# Notebook: a minibinder against a DUF2487 domain-containing protein

## The surface and the starting point

The surface in question belongs to a DUF2487 domain-containing protein from Bacillaceae. It combines a lysine-rich helical stretch, a strand edge with an exposed tryptophan, a mostly nonpolar loop that ends in lysine, and two helices that mix acidic, polar and greasy side chains. A binder here has to satisfy both charge and grease.

Target sequence: MKWKKQDIEQYVKAKEYIDTAIIPLVPFSMGSTDDELTSLTYQNEVMDLFVDRVEREYKGRIFRLPSYTYTKSSNLENEMERLNSFYEEICKQPFKYVFYLTFDSKWKKFEKGLGGHLLWVPVMKDGDLNSEETQKLLVDQMEQVTDLIQTYWVE

Starting binder, a three-helix minibinder of 66 residues: REFKKLSKIEQKNLRMYIRSIMEYIERNGGPSYSDLESLYDIDESVEEYRELAEEYLIENGYIEED

Co-folded model of the target and the binder:
Amino acid sequence: MKWKKQDIEQYVKAKEYIDTAIIPLVPFSMGSTDDELTSLTYQNEVMDLFVDRVEREYKGRIFRLPSYTYTKSSNLENEMERLNSFYEEICKQPFKYVFYLTFDSKWKKFEKGLGGHLLWVPVMKDGDLNSEETQKLLVDQMEQVTDLIQTYWVE
Amino acid sequence: REFKKLSKIEQKNLRMYIRSIMEYIERNGGPSYSDLESLYDIDESVEEYRELAEEYLIENGYIEED
């Protein structure tokens, strides 16, 4: 399920089944170095692959909501407070689980203060999405993200 | 400090980090312990996970202690 008109027509009939929201947490910076720009854009492409895979695998249960974008230099305590306001908006619908997907380990410090559940995935700063080595690593990590979500569902 | 003191979710998260490093090492050779920080954006807030993962990788011969 995605944030699209066609999908909402199905969602309103299936709220008891589509009980899980996923929100990508996306850092943004126009960078202090070219290496930082390369890393952030690579990781953004990886994030799109991850969330697209997770949504496709669980179309009957997971709703992919709009990404939460924040500047990389932001005070994450303030961003946590903003994200908790976004969480309150999400909870106007009967979701049982709300997940935040992030590659930014700085969020782990705020995990217990968040209204939803943080899914931190350790990804490399850079890579080649066209290489077989990178694709095999990412597929394995995508399967592990799926396993993390399933662990919450059985608890 | 100990793996068994982590929750089930934390244990799966740590295993995911370890597996990611092991797969990199298997395909590319090393890194050393100090090189891992250059490959991943790891913050102080996950220091416990990093320490446990690195201890495991050193003990099992996947990386060398600096």
């Amino acid at each position: 399920m995605k944030w699209k008109k066609q999908d909402i027509e199905q969602y309103v009939k299936a709220k008891e089944y589509i009980d899980t929201a996923i929100i990508p947490l996306v850092p943004f910076s126009m960078g202090s170095t070219d290496d930082e720009l390369t890393s952030l854009t690579y990781q953004n492409e990886v994030m799109d692959l991850f969330v697209d895979r997770v949504e496709r695998e669980y179309k009957g249960r997971i709703f992919r909501l709009p990404s939460y974008t924040y500047t990389k230099s932001s005070n994450l305590e303030n961003e946590m407070e903003r994200l908790n306001s976004f969480y309150e908006e999400i909870c106007k619908q009967p979701f049982k689980y709300v997940f935040y997907l992030t590659f930014d380990s700085k969020w782990k410090k705020f995990e217990k203060g968040l209204g939803g559940h943080l899914l931190w995935v350790p990804v490399m700063k850079d890579g080649d999405l066209n290489s077989e080595e990178t694709q095999k690593l990412l597929v394995d990590q995508m399967e592990q993200v799926t396993d993390l979500i399933q662990t919450y569902w059985v608890e | 400090r100990e793996f068994k003191k982590l929750s089930k979710i934390e244990q799966k998260n740590l295993r995911m980090y370890i597996r990611s490093i092991m797969e990199y090492i298997e395909r590319n050779g090393g890194p050393s312990y100090s090189d891992l920080e250059s490959l991943y954006d790891i913050d102080e807030s996950v220091e416990e996970y990093r320490e446990l993962a690195e201890e495991y990788l050193i003990e099992n011969g996947y990386i060398e202690e600096d």

On the target, the lysines are K106, K108 and K109, the strand edge is W120 and V121, and the loop runs from P122 to K125. The helices contribute E133, L137, D140 and Q141, then Q144, V145, D147, L148, T151 and Y152. Every effect below rests on how a structure prediction model rates the interface, so structures and outcomes alike are computed, not measured. The model does not settle on a placement for the starting binder. Each mutant is built on the working design, the best one so far.

## N to Q at position 13, E to L at position 23

The N13 to Q and E23 to L swaps on the target: probable improvement, and the mutant becomes the working design. Both positions are on the binder's first helix. With no reliable earlier placement, there are no old contacts to compare. In the new model, Q13 hydrogen-bonds to K108 and to the backbone of W120, and lies against W120 and L148. L23 sits against L137 and D140. Losing an acid near D140 plausibly helps, but the two swaps are not separated.

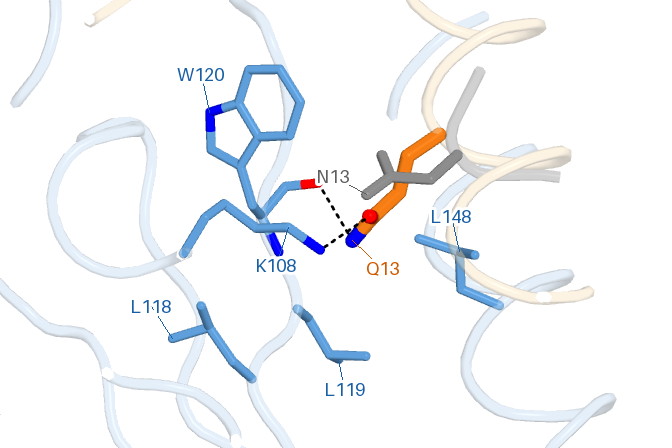
Close-up of N to Q at position 13, with the old side chain gray, the new one orange and target residues K108, L118, L119, W120 and L148 blue. In every panel, a dashed line is a polar contact in that particular model; the text follows the consensus of the predictions, so the two can differ.

## I to W at position 9, I to H at position 42

The complex between the target and the W9, H42 mutant is predicted to bind less tightly than the working design, which stays in place. Before the swaps, I9 on the first helix nestles against target L148, T151 and Y152, while I42 in a loop touches W120. Afterward the model gives no dependable placement, so no new contacts can be read. The larger tryptophan and the more polar histidine may each fit these spots poorly; the pair leaves that open.

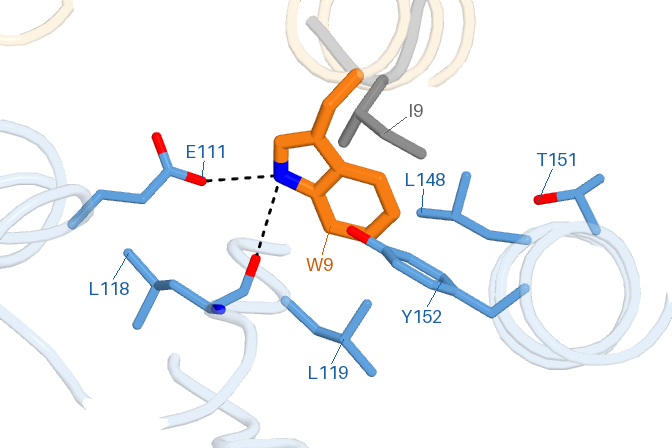
Close-up of I to W at position 9, with target residues E111, L118, L119, L148, T151 and Y152.

## L to E at position 39, D to V at position 41

Entry for L39 to E with D41 to V; relative to the working design, predicted binding improves, and the mutant is carried forward. Position 39, on the second helix, keeps its contact with M124 and its backbone-to-backbone hydrogen bond with K125. In the loop, D41 gives up a salt bridge with K72, while V41 still touches K125, reaches Q43 and V123, and gains a backbone pairing with V123. Nearby, the binder's D43 now forms a salt bridge with K106. A nonpolar side chain beside V123 is a likely benefit, though the swaps arrive together.

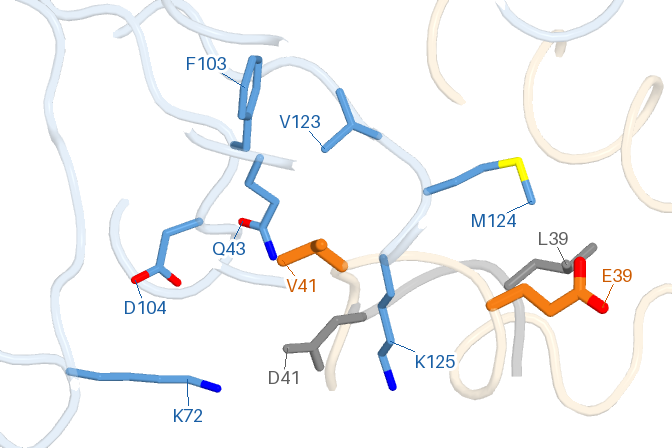
Close-up of D to V at position 41 and L to E at position 39, with target residues Q43, K72, F103, D104, V123, M124 and K125.

## Y to F at position 40

The Y40 to F swap on the target: probable improvement, and F40 enters the working design. This loop residue already lies against V123 and M124; as phenylalanine it also meets P122. Only a hydroxyl is removed, so the likely reason is that a purely nonpolar ring suits these nonpolar neighbors better. As the only swap, it owns the predicted gain.

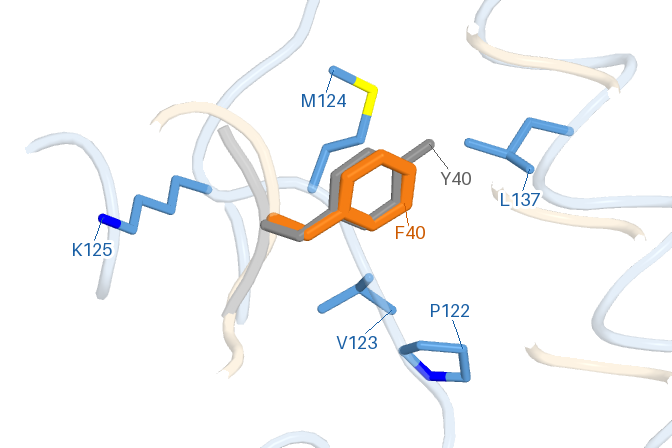
Close-up of Y to F at position 40, with target residues P122, V123, M124, K125 and L137.

## M to F at position 16, E to I at position 37

The complex between the target and the F16, I37 mutant is predicted to bind less tightly than the working design, which is kept. M16, on the first helix, sits among V121, P122, Q144 and V145. F16 retains all of these and adds Q141 and L148, so more contact does not bring a better prediction. On the second helix, the backbone of E37 hydrogen-bonds to K125, and I37 loses that link. The binder's K12 also leaves L148, and I42 leaves W120. A rigid ring may suit this pocket less than flexible methionine, but the loss at 37 could matter as much.

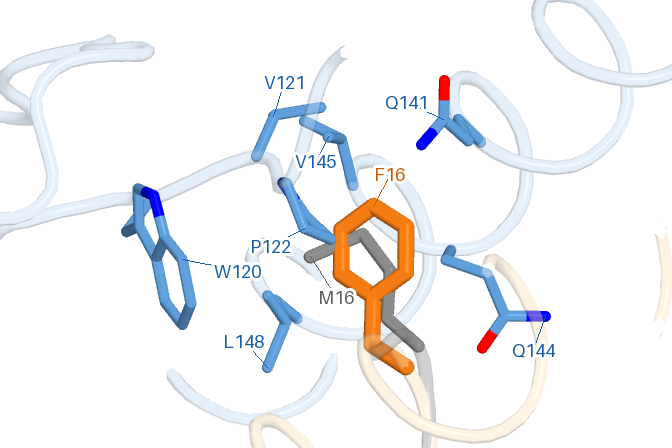
Close-up of M to F at position 16, with target residues W120, V121, P122, Q141, Q144, V145 and L148.

## V to D at position 41, D to Y at position 43

Entry for V41 to D with D43 to Y; relative to the working design, predicted binding deteriorates by a large margin, and the mutant is dropped. V41 loses its contact and backbone pairing with V123, and D41 ends up near the target's D104, like charge facing like. D43 had a salt bridge with K106 and a side-chain hydrogen bond to S105. Y43 keeps only a backbone hydrogen bond to S105 and contact with K106. Charge offers the simplest inference: an acid appears near an acid and vanishes beside a lysine. The share of each swap is unknown.

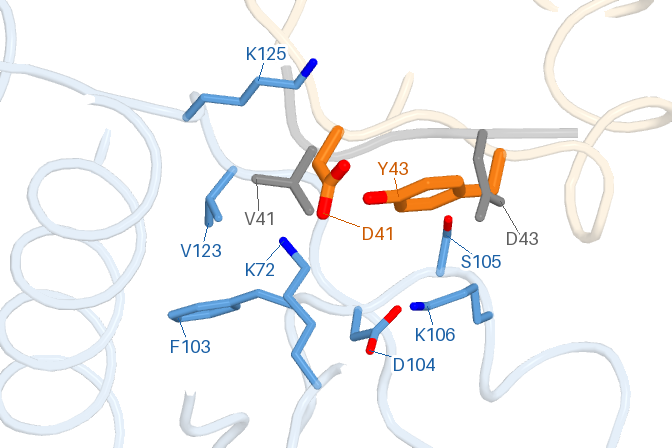
Close-up of V to D at position 41 and D to Y at position 43, with target residues K72, F103, D104, S105, K106, V123 and K125.

## R to Y at position 27, Y to D at position 49

The R27 to Y and Y49 to D swaps on the target: probable wash, and the working design stays. R27, on the first helix, lies along E133; Y27 does too, and adds contact and a hydrogen bond with K136. On the third helix, Y49 hydrogen-bonds to K108 and rests against K108 and W120, whereas D49 only grazes them. A gain at one site may offset a loss at the other, or neither may count for much.

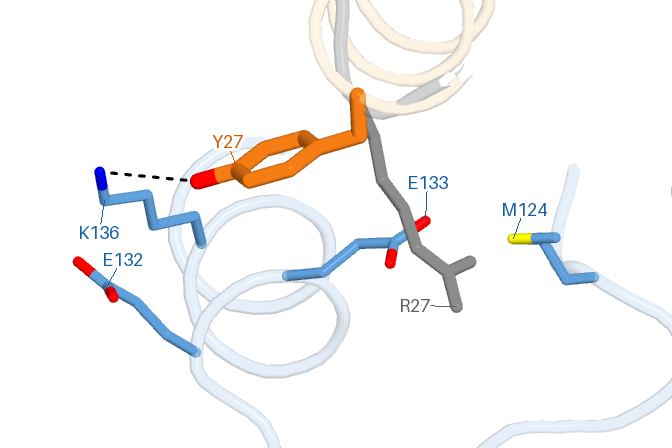
Close-up of R to Y at position 27, with target residues M124, E132, E133 and K136.

## M to G at position 16

The complex between the target and the G16 mutant is predicted to bind less tightly than the working design, so M16 remains. Methionine's contacts with V121, P122, Q144 and V145 disappear, leaving a backbone hydrogen bond to Q144. The binder's Q13 also moves off W120 toward K108 and L148. Glycine has no side chain to fill the space, which is probably the main cost, and here no second swap clouds the reading.

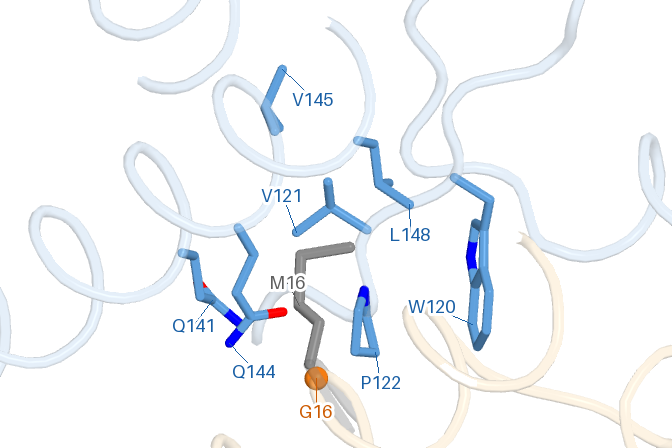
Close-up of M to G at position 16, with target residues W120, V121, P122, Q141, Q144, V145 and L148.

## Y to L at position 17, R to N at position 27, N to F at position 28

Entry for Y17 to L, R27 to N and N28 to F; relative to the working design, predicted binding improves, and all three swaps are carried forward. All lie on the first helix. Y17 touches W120 and P122, while L17 keeps only P122. N27 still meets E133, as R27 did. N28 has no lasting partner on the target, but F28 settles against M124 and E133. The new nonpolar contact with M124 is a plausible source of the gain, though the trio is never split.

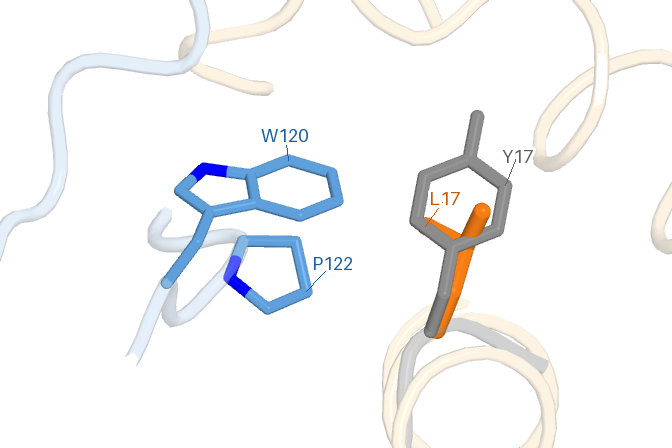
Close-up of Y to L at position 17, with target residues W120 and P122.

## P to S at position 31

The P31 to S swap on the target: probable improvement, and S31 joins the working design. This loop residue touches nothing on the target before or after. Elsewhere, the backbone of S38 gains a hydrogen bond to K125, while F40 loses P122. These small shifts do not clearly explain the result; an effect on the binder's own fold is possible, but the contacts cannot show it.

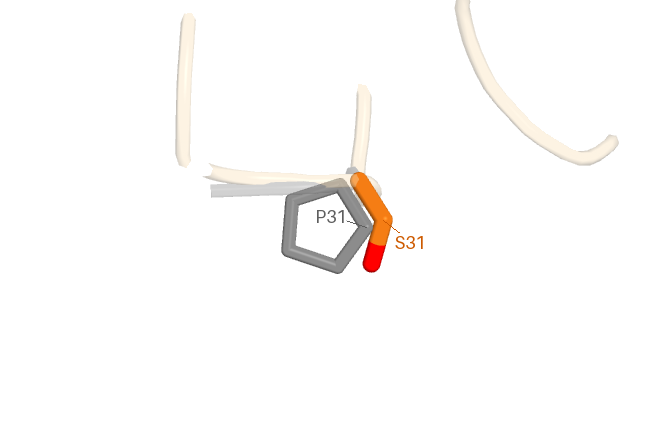
Close-up of P to S at position 31, with no target residue close enough to be drawn.

## R to E at position 15, E to N at position 39

The complex between the target and the E15, N39 mutant is predicted to bind about as tightly as the working design, which is retained. R15, on the first helix, only brushes Q144, and E15 loses even that. At position 39 the backbone pairing with K125 survives the change of side chain. K12 does lose a hydrogen bond to T151, with no visible net penalty. Neither side chain seems to bear much load.

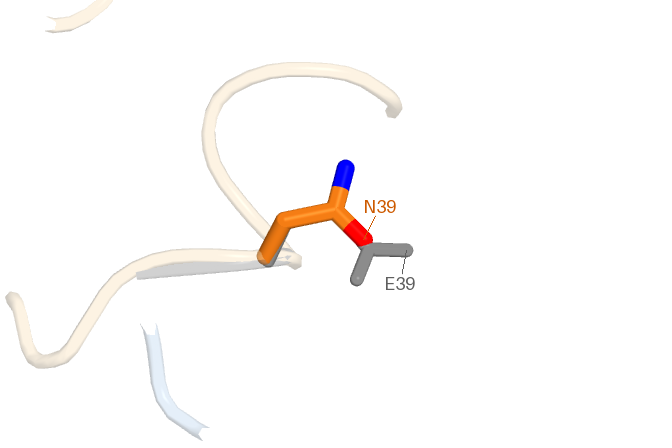
Close-up of E to N at position 39, with no target residue close enough to be drawn.

## L to N at position 17, F to M at position 40

Entry for L17 to N with F40 to M; relative to the working design, predicted binding deteriorates by a large margin, and the mutant is set aside. L17 rests on P122; N17 touches both P122 and W120. F40 lies among V123, M124 and L137, while M40 keeps V123, picks up P122 and loses the other two. Binder residues I9, Q13 and M16 also lose contacts, with L148, W120 and P122 respectively. A polar amide against proline is a likely handicap, but the loss of the ring at 40 may weigh as much.

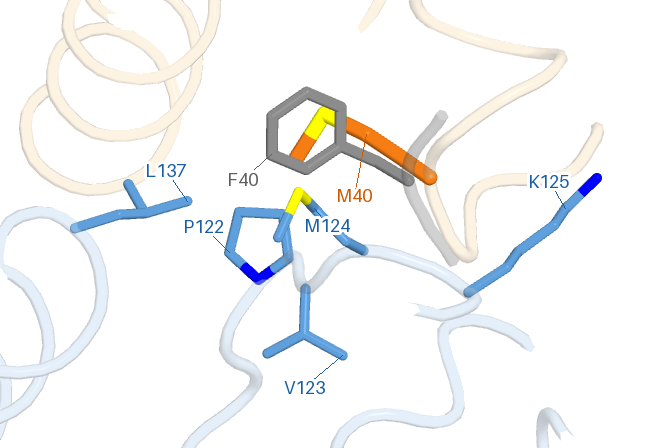
Close-up of F to M at position 40, with target residues P122, V123, M124, K125 and L137.

## M to F at position 16, V to D at position 41

The M16 to F and V41 to D swaps on the target: probable impairment, and the working design stands. F16 keeps its greasy neighbors V121, P122, V145 and L148 and adds Q141, but loses the backbone hydrogen bond to Q144. D41 gives up Q43, V123 and the backbone pairing there, gaining a backbone hydrogen bond to S105. D43 also loses its salt bridge with K106. An acid is probably a poor replacement for valine beside V123, but the pair does not isolate it.

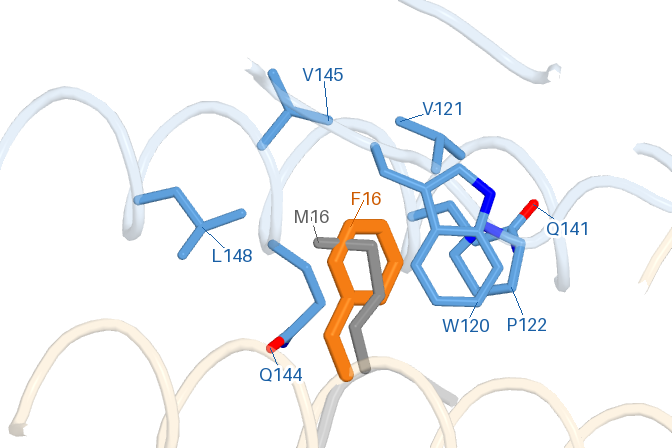
Close-up of M to F at position 16, with target residues W120, V121, P122, Q141, Q144, V145 and L148.

## I to V at position 42

The complex between the target and the V42 mutant is predicted to bind about as tightly as the working design, and I42 stays. Both side chains rest on W120. They are similar in shape and equally nonpolar, which probably explains the tie.

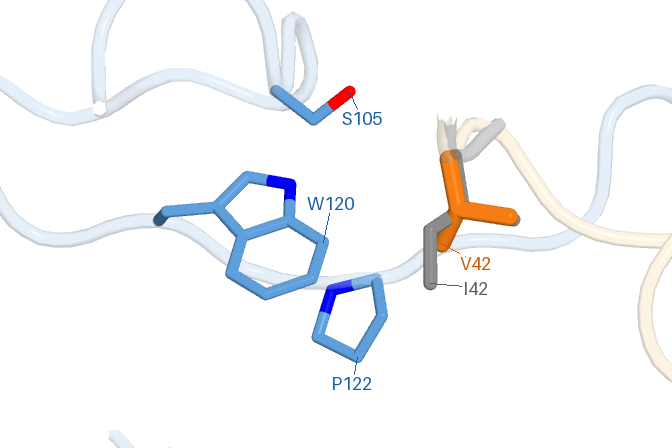
Close-up of I to V at position 42, with target residues S105, W120 and P122.

## L to I at position 17, S to L at position 20

Entry for L17 to I with S20 to L; relative to the working design, predicted binding deteriorates by a large margin, and neither swap is kept. I17 holds P122 and adds W120. S20, one turn along the first helix, hydrogen-bonds to Q141; L20 cannot, and leans on P122 and V123 instead. F28 loses M124, F40 loses V123, and the backbone link from S38 to K125 disappears. The larger leucine may crowd its neighbors, though the swap at 17 could contribute.

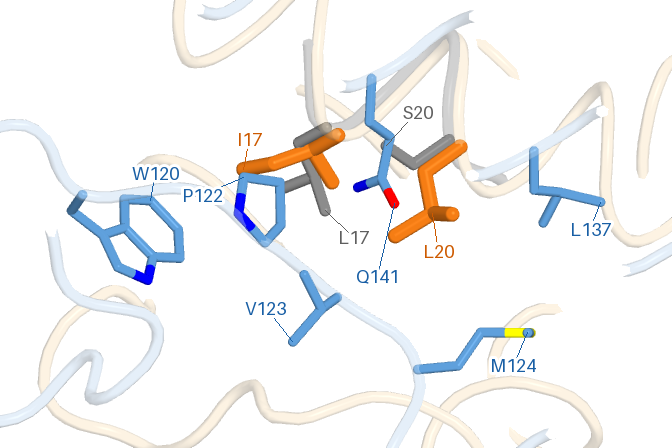
Close-up of S to L at position 20 and L to I at position 17, with target residues W120, P122, V123, M124, L137 and Q141.

## Y to F at position 33, E to N at position 39, Y to I at position 49

The Y33 to F, E39 to N and Y49 to I swaps on the target: probable wash, and the working design is unchanged. Position 33 has no target partner either way, and position 39 again keeps its backbone pairing with K125. Y49 grazes K108 and W120; I49 grazes only W120. F28 loses M124 while Q13 gains a hydrogen bond to K108. The swapped side chains have little hold on the target, which fits the flat result.

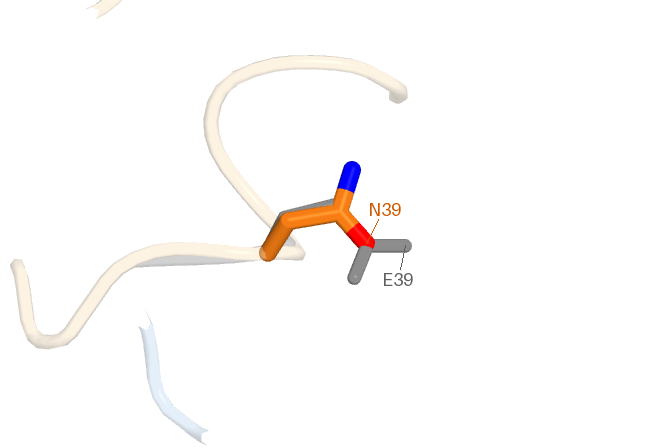
Close-up of E to N at position 39, with no target residue close enough to be drawn.

## E to N at position 39

The complex between the target and the N39 mutant is predicted to bind about as tightly as the working design, so E39 stays. Tested alone, the swap preserves the backbone pairing with K125. The backbone, rather than the acid, probably does the useful work here.

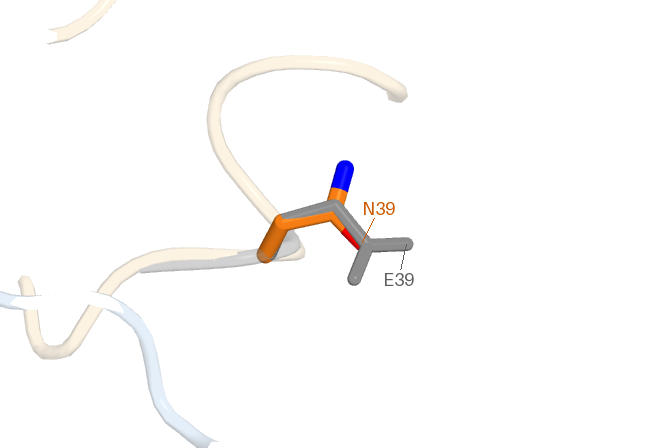
Close-up of E to N at position 39, with no target residue close enough to be drawn.

## L to F at position 17, E to Y at position 26

Entry for L17 to F with E26 to Y; relative to the working design, predicted binding deteriorates, and the mutant is not adopted. F17 still rests on P122, and position 26 faces no target residue before or after. Elsewhere, F28 loses M124 while Y49 gains W120. The bulkier ring at 17 may disturb its surroundings, but E26 to Y cannot be excluded as the cause.

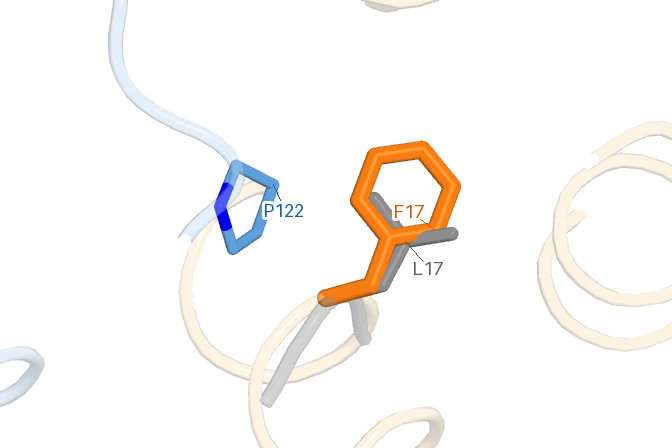
Close-up of L to F at position 17, with target residue P122.

## The best design

The overall best is the working design that took in S31, and its predicted gain over the starting binder is large. The model now places it with confidence.

Final binder: REFKKLSKIEQKQLRMLIRSIMLYIENFGGSSYSDLESEFVIDESVEEYRELAEEYLIENGYIEED

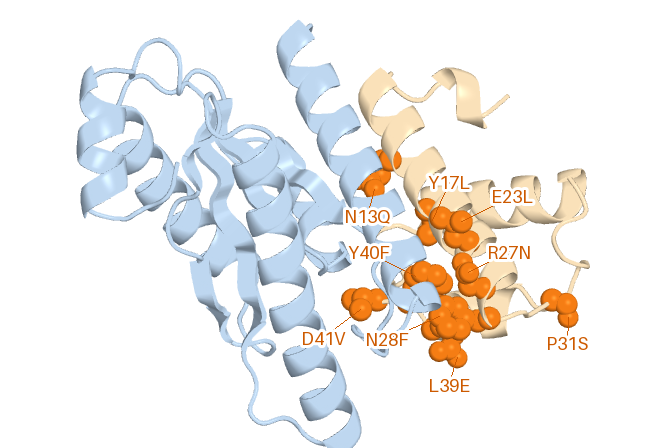
The whole final complex, target pale blue and binder pale orange, with the side chains that differ from the start shown as orange spheres.

## What this target wants from a binder

The predictions favor a first helix with a nonpolar face and polar or charged residues around it. I9 covers L148, T151 and Y152, and M16 fills the space among V121, P122, V145 and L148. At 16, glycine alone is predicted to be worse, and phenylalanine is worse in both pairs that include it. Leucine suits 17, beside P122; asparagine, isoleucine and phenylalanine all accompany losses there, though always with a second swap. L23 and F28 add nonpolar contact near L137 and M124.

Around that face, Q13 bonds to the backbone of W120 and S20 to Q141, while K12 and R19 pair with the acids D147 and D140. Leucine at 20 is best avoided, with the caution that it was tried only alongside a swap at 17.

The loop from 40 to 43 carries the other half. Phenylalanine at 40 has the clearest support, since it beats tyrosine on its own. Valine at 41 fits beside V123, and aspartate there does worse in both pairs tried. Position 42 accepts isoleucine or valine against W120. An acid at 43 suits K106 and S105, and its replacement by tyrosine belongs to a badly predicted pair.

Position 39 mainly needs its backbone near K125, so glutamate and asparagine serve equally well. Serine at 31 helps for reasons the contacts do not reveal. What to avoid, in short, is an acid near D104, polar side chains against the P122 to M124 loop, and extra bulk added merely to gain contact.